Biochemist: The target is the bacterial protein Rep, possibly just one domain of it. The site is a stretch of strands with neighbouring helices and loops, and the binder is an 84-residue minibinder.

Target: HNGSVYLLTLTFSHSPDQSLKSNLEGLKRAMKRFYETTRVQVIFKKLSVFHKIKGLEVTYGQNGWHPHHHVLLLAEHHDLRFKDYTSELTELWIKACIRSGLNAPTKPHALDLRNGSYADEFVS

Starting binder: QVLENFTVPGDLELMKALAKRLSTLSRKEQIEPLQEYEEKEDKLYDKLIEKAEEADTPEEDREELIKFKKSVRKSHKNFIKEYQ

Predicted starting complex, target first:
């Protein structure tokens, strides 16, 4: 049985001086730009993705608010080679972050794509 | 003042559990778990807002959390309509 759910984790750097409102507005813009990108849409179609469930995890600590974003991608079929798209999606996400005024994450930490049935690990 | 770390407890864990459950269900069977998730997430936002008040965070940030909670709730209701 192929799994039909992927877990997409999107990271960005935060600034201690930015308010929660500013970070959420930037995140909304970055996500809109990312998902509206034609190449992202093509990749999601190749993965048979038909819906997304967006989750926001928010922590508050010494440096202020730390929003973390996770997305469940609902797909009709599991593509065994889905990880082949990770590098390209990473570049597209970083570009979306920069264009939206967020502090861009580094490539090794910007994006992770996993089989949702076995998604027990975080991208640092 | 004392700075404390807090989070919406288990939001990622709720998503992981939801992912595992959805991967074994047909589309029709997925509607109920998705509705359950929406209810649980709403309660987690209530808890987050309560924790933020206890930690004396800025009022502006607490107002933004309330606004965000309402937006998420609306988004989930629209999704369920379209998913059916």

Structural biologist: Every structure and every change in binding here comes from computation, with nothing measured.

Biochemist: What do the binder mutations L12M and S23L do? In the first helix, Leu12 rests on target His70, and Ser23 hydrogen-bonds to target Ser117.

Structural biologist: Computed binding holds steady. Met12 keeps His70 and adds target Leu7, while Leu23 trades the hydrogen bond for contact with target Ser4 and Val5. Gains and losses may cancel. Neither mutation is kept.

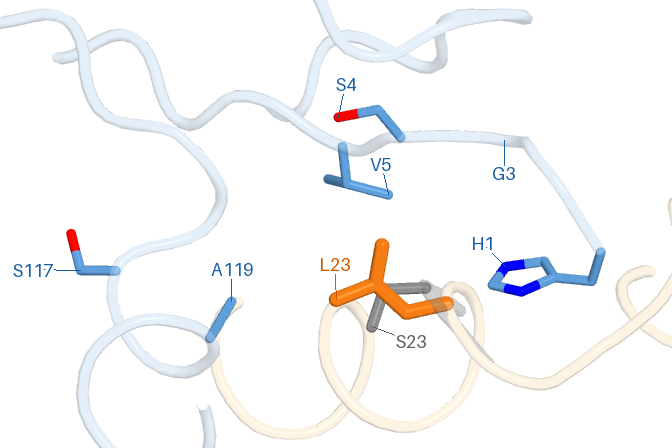
S23L near target Ser4, Val5 and Ser117, with the old side chain gray, the new one orange and target residues blue. Dashes in these pictures mark polar contacts in a single prediction; the description keeps to bonds found in a majority of the models.

Biochemist: And E4V? Glu4, in the binder's opening loop, grazes target Tyr60 and Gly61.

Structural biologist: The predicted effect is neutral. Valine settles against Tyr60, apparently too little to matter, so the starting design remains the current lead.

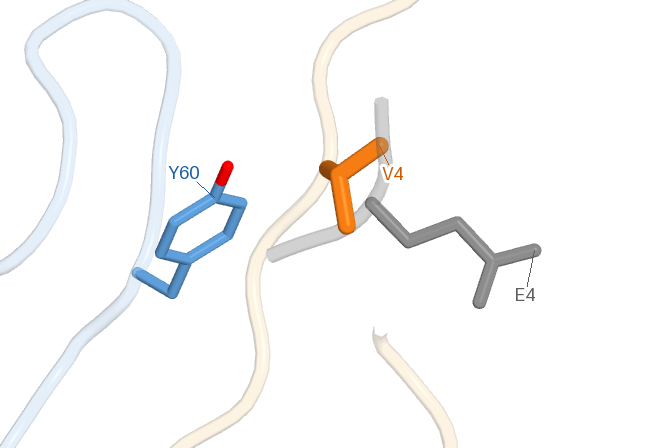
E4V beside target Tyr60.

Biochemist: What about V8G with V72Y? Loop residue Val8 brushes target Glu57, and Val72, in the third helix, has no lasting contact.

Structural biologist: Computed binding goes up, and this variant becomes the current lead. Gly8 hydrogen-bonds backbone to backbone with target Val58, and Tyr72 lies across target Lys54, Gly55 and Leu56. Glycine's flexibility may let the loop meet the strand, while the ring covers more surface. Either could be responsible.

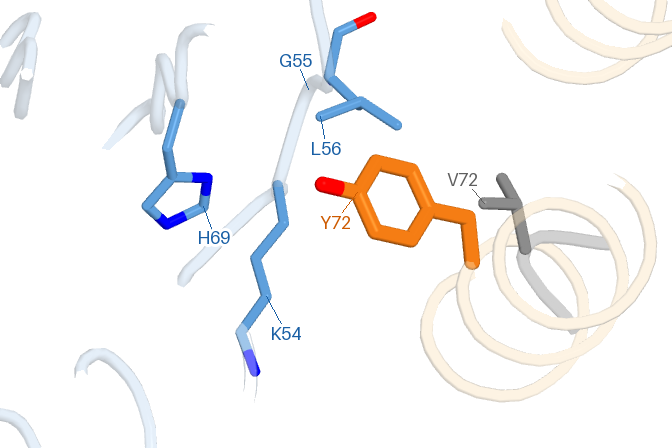
V72Y with target Lys54, Gly55, Leu56 and His69.

Biochemist: How do N5E and R27V fare? Asn5 skims target Tyr60. Arg27, in the second helix, leans on target Phe50 and forms a salt bridge with target Glu76.

Structural biologist: Predicted binding is about the same, so neither stays. Glu5 remains peripheral, and Val27 keeps Phe50 without the salt bridge, which suggests that charge pair is dispensable.

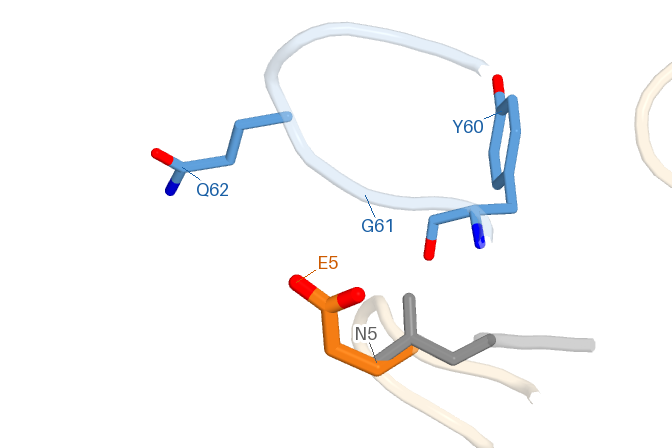
N5E near target Tyr60, Gly61 and Gln62.

Biochemist: Suppose Y72K replaces the ring covering target Lys54 through Leu56?

Structural biologist: Computed binding hardly moves. Lysine lies along Lys54 and hydrogen-bonds to its backbone, perhaps offsetting the lost coverage. The current lead keeps tyrosine, though the ring seems optional.

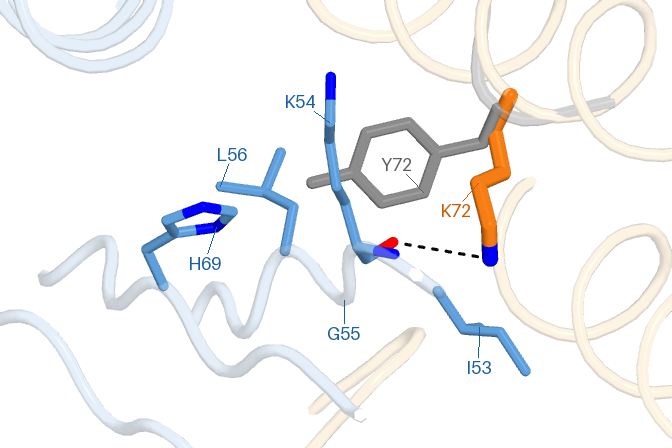
Y72K with target Ile53 through Leu56 and His69.

Biochemist: And T24V with L34M? Thr24 just reaches target Asn2, while Leu34 sits against target Ile53.

Structural biologist: The predicted effect is neutral, and both are dropped. Val24 makes no regular contact, and Met34 takes over on Ile53, one flexible hydrophobic side chain plausibly standing in for a branched one.

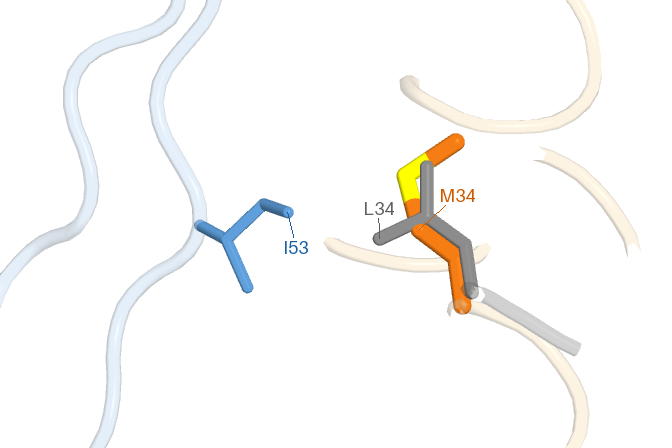
L34M beside target Ile53.

Biochemist: What does L14V do? Leu14, in the first helix, makes no persistent contact with the target.

Structural biologist: This variant is predicted to bind more tightly and becomes the current lead. Valine stays off the target too. Elsewhere, binder Leu3 gains target Tyr60 and Trp65, and binder Lys16 gains target Leu7, while other contacts fade. The effect may be indirect, and the contacts don't settle its cause.

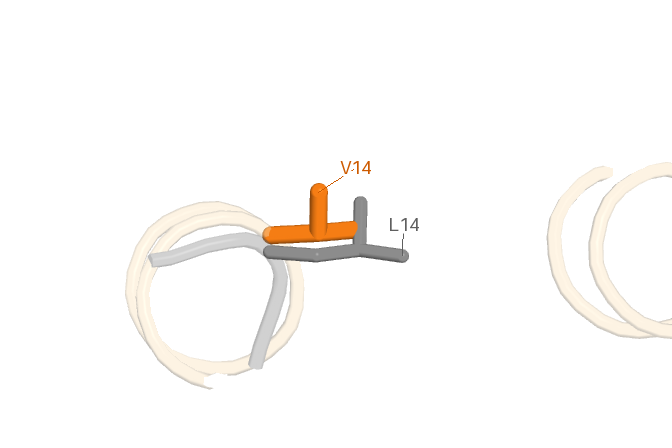
L14V, with no target residue close enough to draw.

Biochemist: What about A52E? Ala52, in the second helix, nestles against target Trp65.

Structural biologist: Computed binding goes down, so alanine stays. Glutamate touches both Trp65 and Tyr60 on the target, but pressing a carboxylate against aromatic rings probably costs it water without supplying a charged partner.

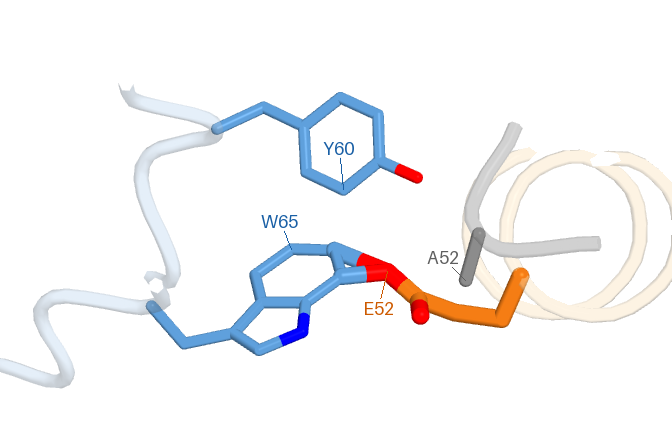
A52E with target Tyr60 and Trp65.

Biochemist: And K20L with Y72T? Lys20 lightly touches target Gly116, Ser117 and Asp120. Tyr72 covers target Lys54 through Leu56 and hydrogen-bonds to target His69.

Structural biologist: Predicted binding is essentially unchanged, and the current lead stands. Leu20 remains marginal, and Thr72 only grazes Lys54. Giving up the ring again costs nothing evident, which hints that Gly8 mattered in the earlier gain.

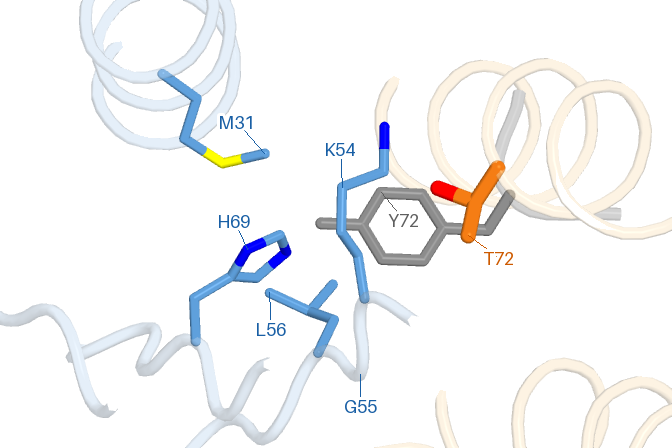
Y72T with target Lys54, Gly55, Leu56 and His69.

Biochemist: How about E60L and L65Y, in the third helix? Glu60 brushes target Lys21, and Leu65 fits against target Leu20 and Leu24.

Structural biologist: Computed binding goes down sharply, and the variant is discarded. Leu60 has no stable contact, and Tyr65 leaves those leucines for target Val58 and Trp65. The ring may be too bulky for the spot leucine fills, though losing the acid near Lys21 could contribute.

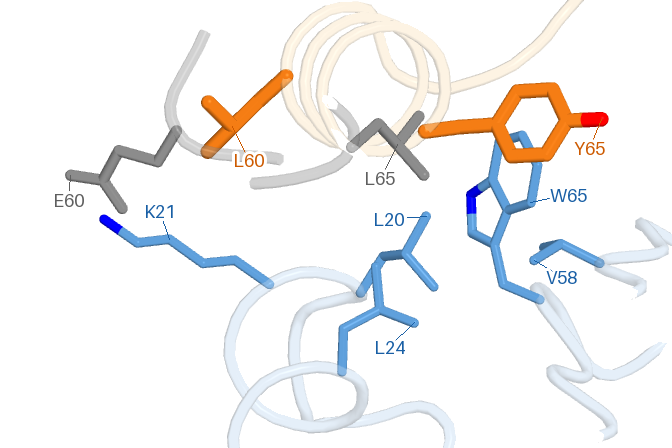
L65Y and E60L with target Leu20, Lys21, Leu24, Val58 and Trp65.

Biochemist: What happens with L12K and L22A? Leu12 rests on target His70, and Leu22 lightly meets target Val5, Leu72 and Leu74.

Structural biologist: The pair is predicted to bind more weakly and isn't kept. Lys12 still touches His70, while Ala22 only skims Val5. Since methionine appears tolerated at position 12, the new charge may be the trouble, or the hydrophobic bulk lost at 22.

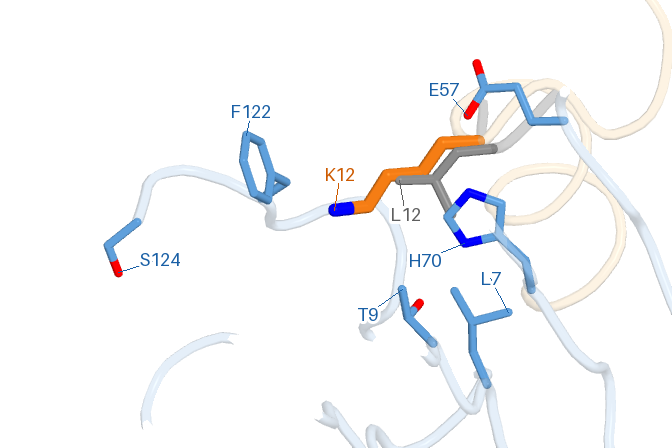
L12K near target Leu7, Thr9, Glu57 and His70.

Biochemist: And A19G? Ala19, in the first helix, sits against target Gly116.

Structural biologist: The predicted effect is negligible. Glycine keeps only faint contact with target Val5, Leu72 and Gly116, so the methyl group seems to add little. The current lead retains alanine.

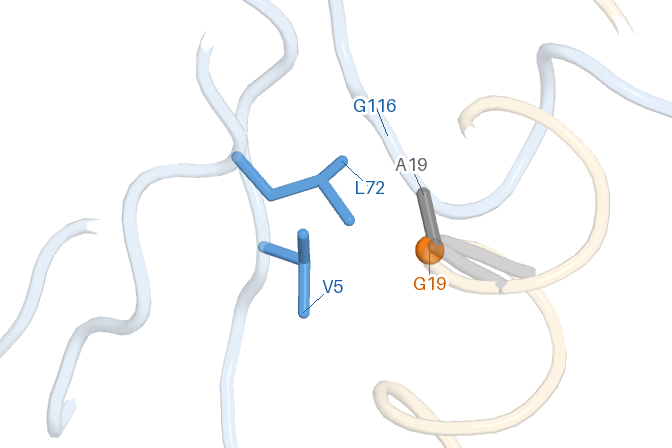
A19G with target Val5, Leu72 and Gly116.

Biochemist: What about L25H? Leu25, in the loop after the first helix, doesn't regularly touch the target.

Structural biologist: The predicted effect is negative, so leucine stays. His25 gains a backbone hydrogen bond with target Gly3, which doesn't explain the decline. Leucine may help support the binder's own fold.

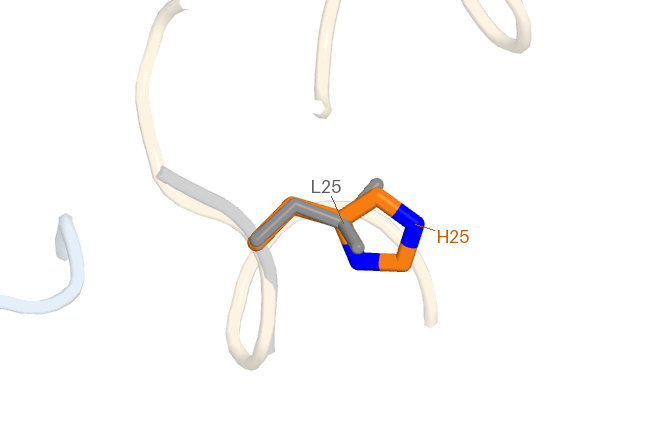
L25H, with no target residue near enough to show.

Biochemist: And E38A with A55I? Both are in the second helix, and neither old residue has a lasting target contact.

Structural biologist: Computed binding goes up, making this the current lead. Ala38 still makes no contact, but Ile55 reaches target Tyr60 and Trp65. A larger hydrophobic side chain against those rings is the likelier explanation, although the mutations aren't tested separately.

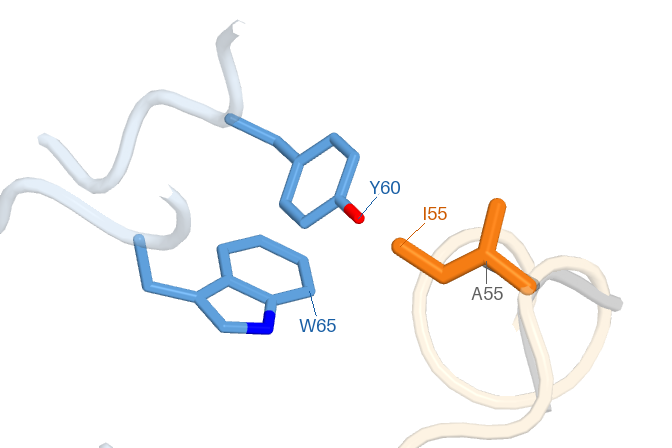
A55I with target Tyr60 and Trp65.

Biochemist: How do D11F and M15R fare? Loop residue Asp11 lies near the like-charged target Glu57. Met15 rests on target Gly55, His70, Val71 and Leu72.

Structural biologist: The variant is predicted to bind far more weakly and is set aside. Phe11 spreads over target Gly55 through Glu57 and His70. Arg15 hydrogen-bonds to the backbone of target Ile53, Lys54 and His70, but loses Gly55 and Val71. Burying a charge in methionine's place may cost more than those bonds repay.

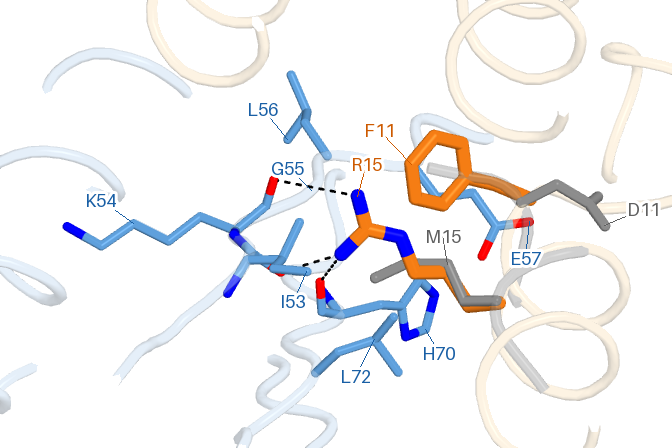
M15R and D11F with target Ile53 through Glu57, His70 and Leu72.

Biochemist: What if D11F comes with E4K instead? Asp11 neighbours target Glu57, and Glu4 has no firm contact in the current lead.

Structural biologist: Computed binding goes down, and neither is kept. Phe11 lies against Glu57, and Lys4 grazes target Tyr60 and Gly61. Removing the repulsion brings no net gain, perhaps because a ring is a poor partner for a carboxylate, though Lys4 may share the blame.

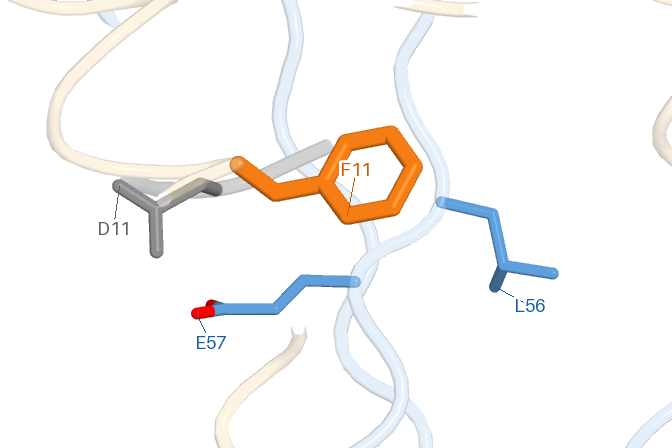
D11F with target Leu56 and Glu57.

Biochemist: And E4K with M15R, changing the unengaged Glu4 and the methionine on target Gly55 and His70 through Leu72?

Structural biologist: The predicted effect is negative, so the current lead stands. Lys4 stays clear of the target. Arg15 hydrogen-bonds to the backbone of target Ile53 and Lys54 and keeps His70 and Leu72, but again loses Gly55 and Val71. That fits a preference for methionine, without isolating it.

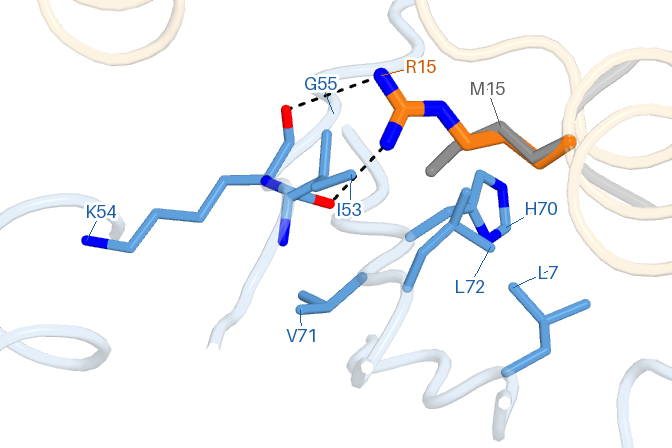
M15R with target Ile53 through Gly55 and His70 through Leu72.

Biochemist: Which design is best overall?

Structural biologist: The one carrying V8G, L14V, E38A, A55I and V72Y. It is predicted to bind far more tightly than the start, with a confidently modelled interface.

Final binder: QVLENFTGPGDLEVMKALAKRLSTLSRKEQIEPLQEYAEKEDKLYDKLIEKAEEIDTPEEDREELIKFKKSYRKSHKNFIKEYQ

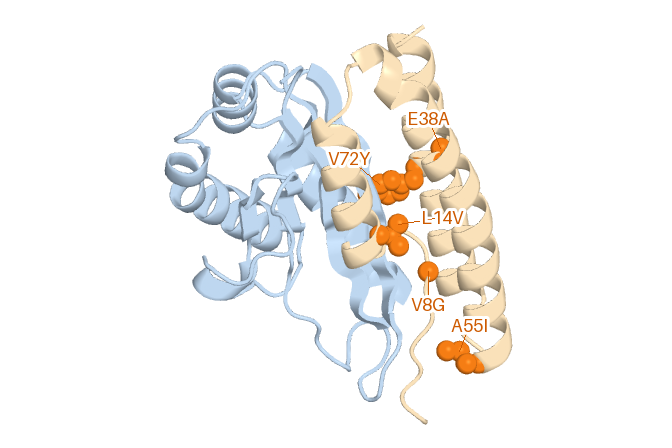
The final complex, with the target pale blue, the binder pale orange and side chains that differ from the start as orange spheres.

Biochemist: So what does this target want from a binder?

Structural biologist: The predictions favor uncharged side chains sized to its hydrophobic patches. Binder Met15 covers target Gly55 and His70 through Leu72, with binder Leu12 also on His70. Binder Leu65 meets target Leu20 and Leu24, and binder Ala52 and Ile55 meet target Trp65, with Ile55 also on target Tyr60. Binder Phe68, Phe79 and Tyr83 add aromatic contacts, though no variant tests them.

Glycine at binder position 8, valine at 14 and leucine at 25 are worth keeping, while 19, 27, 34 and 72 look tolerant. The predictions argue against glutamate at 52 and histidine at 25 and, from paired mutations only, against positive charge at 12 or 15, a ring at 11 or 65, and shrinking 22. Extra hydrogen bonds don't reliably improve computed binding, especially when they displace a hydrophobic fit.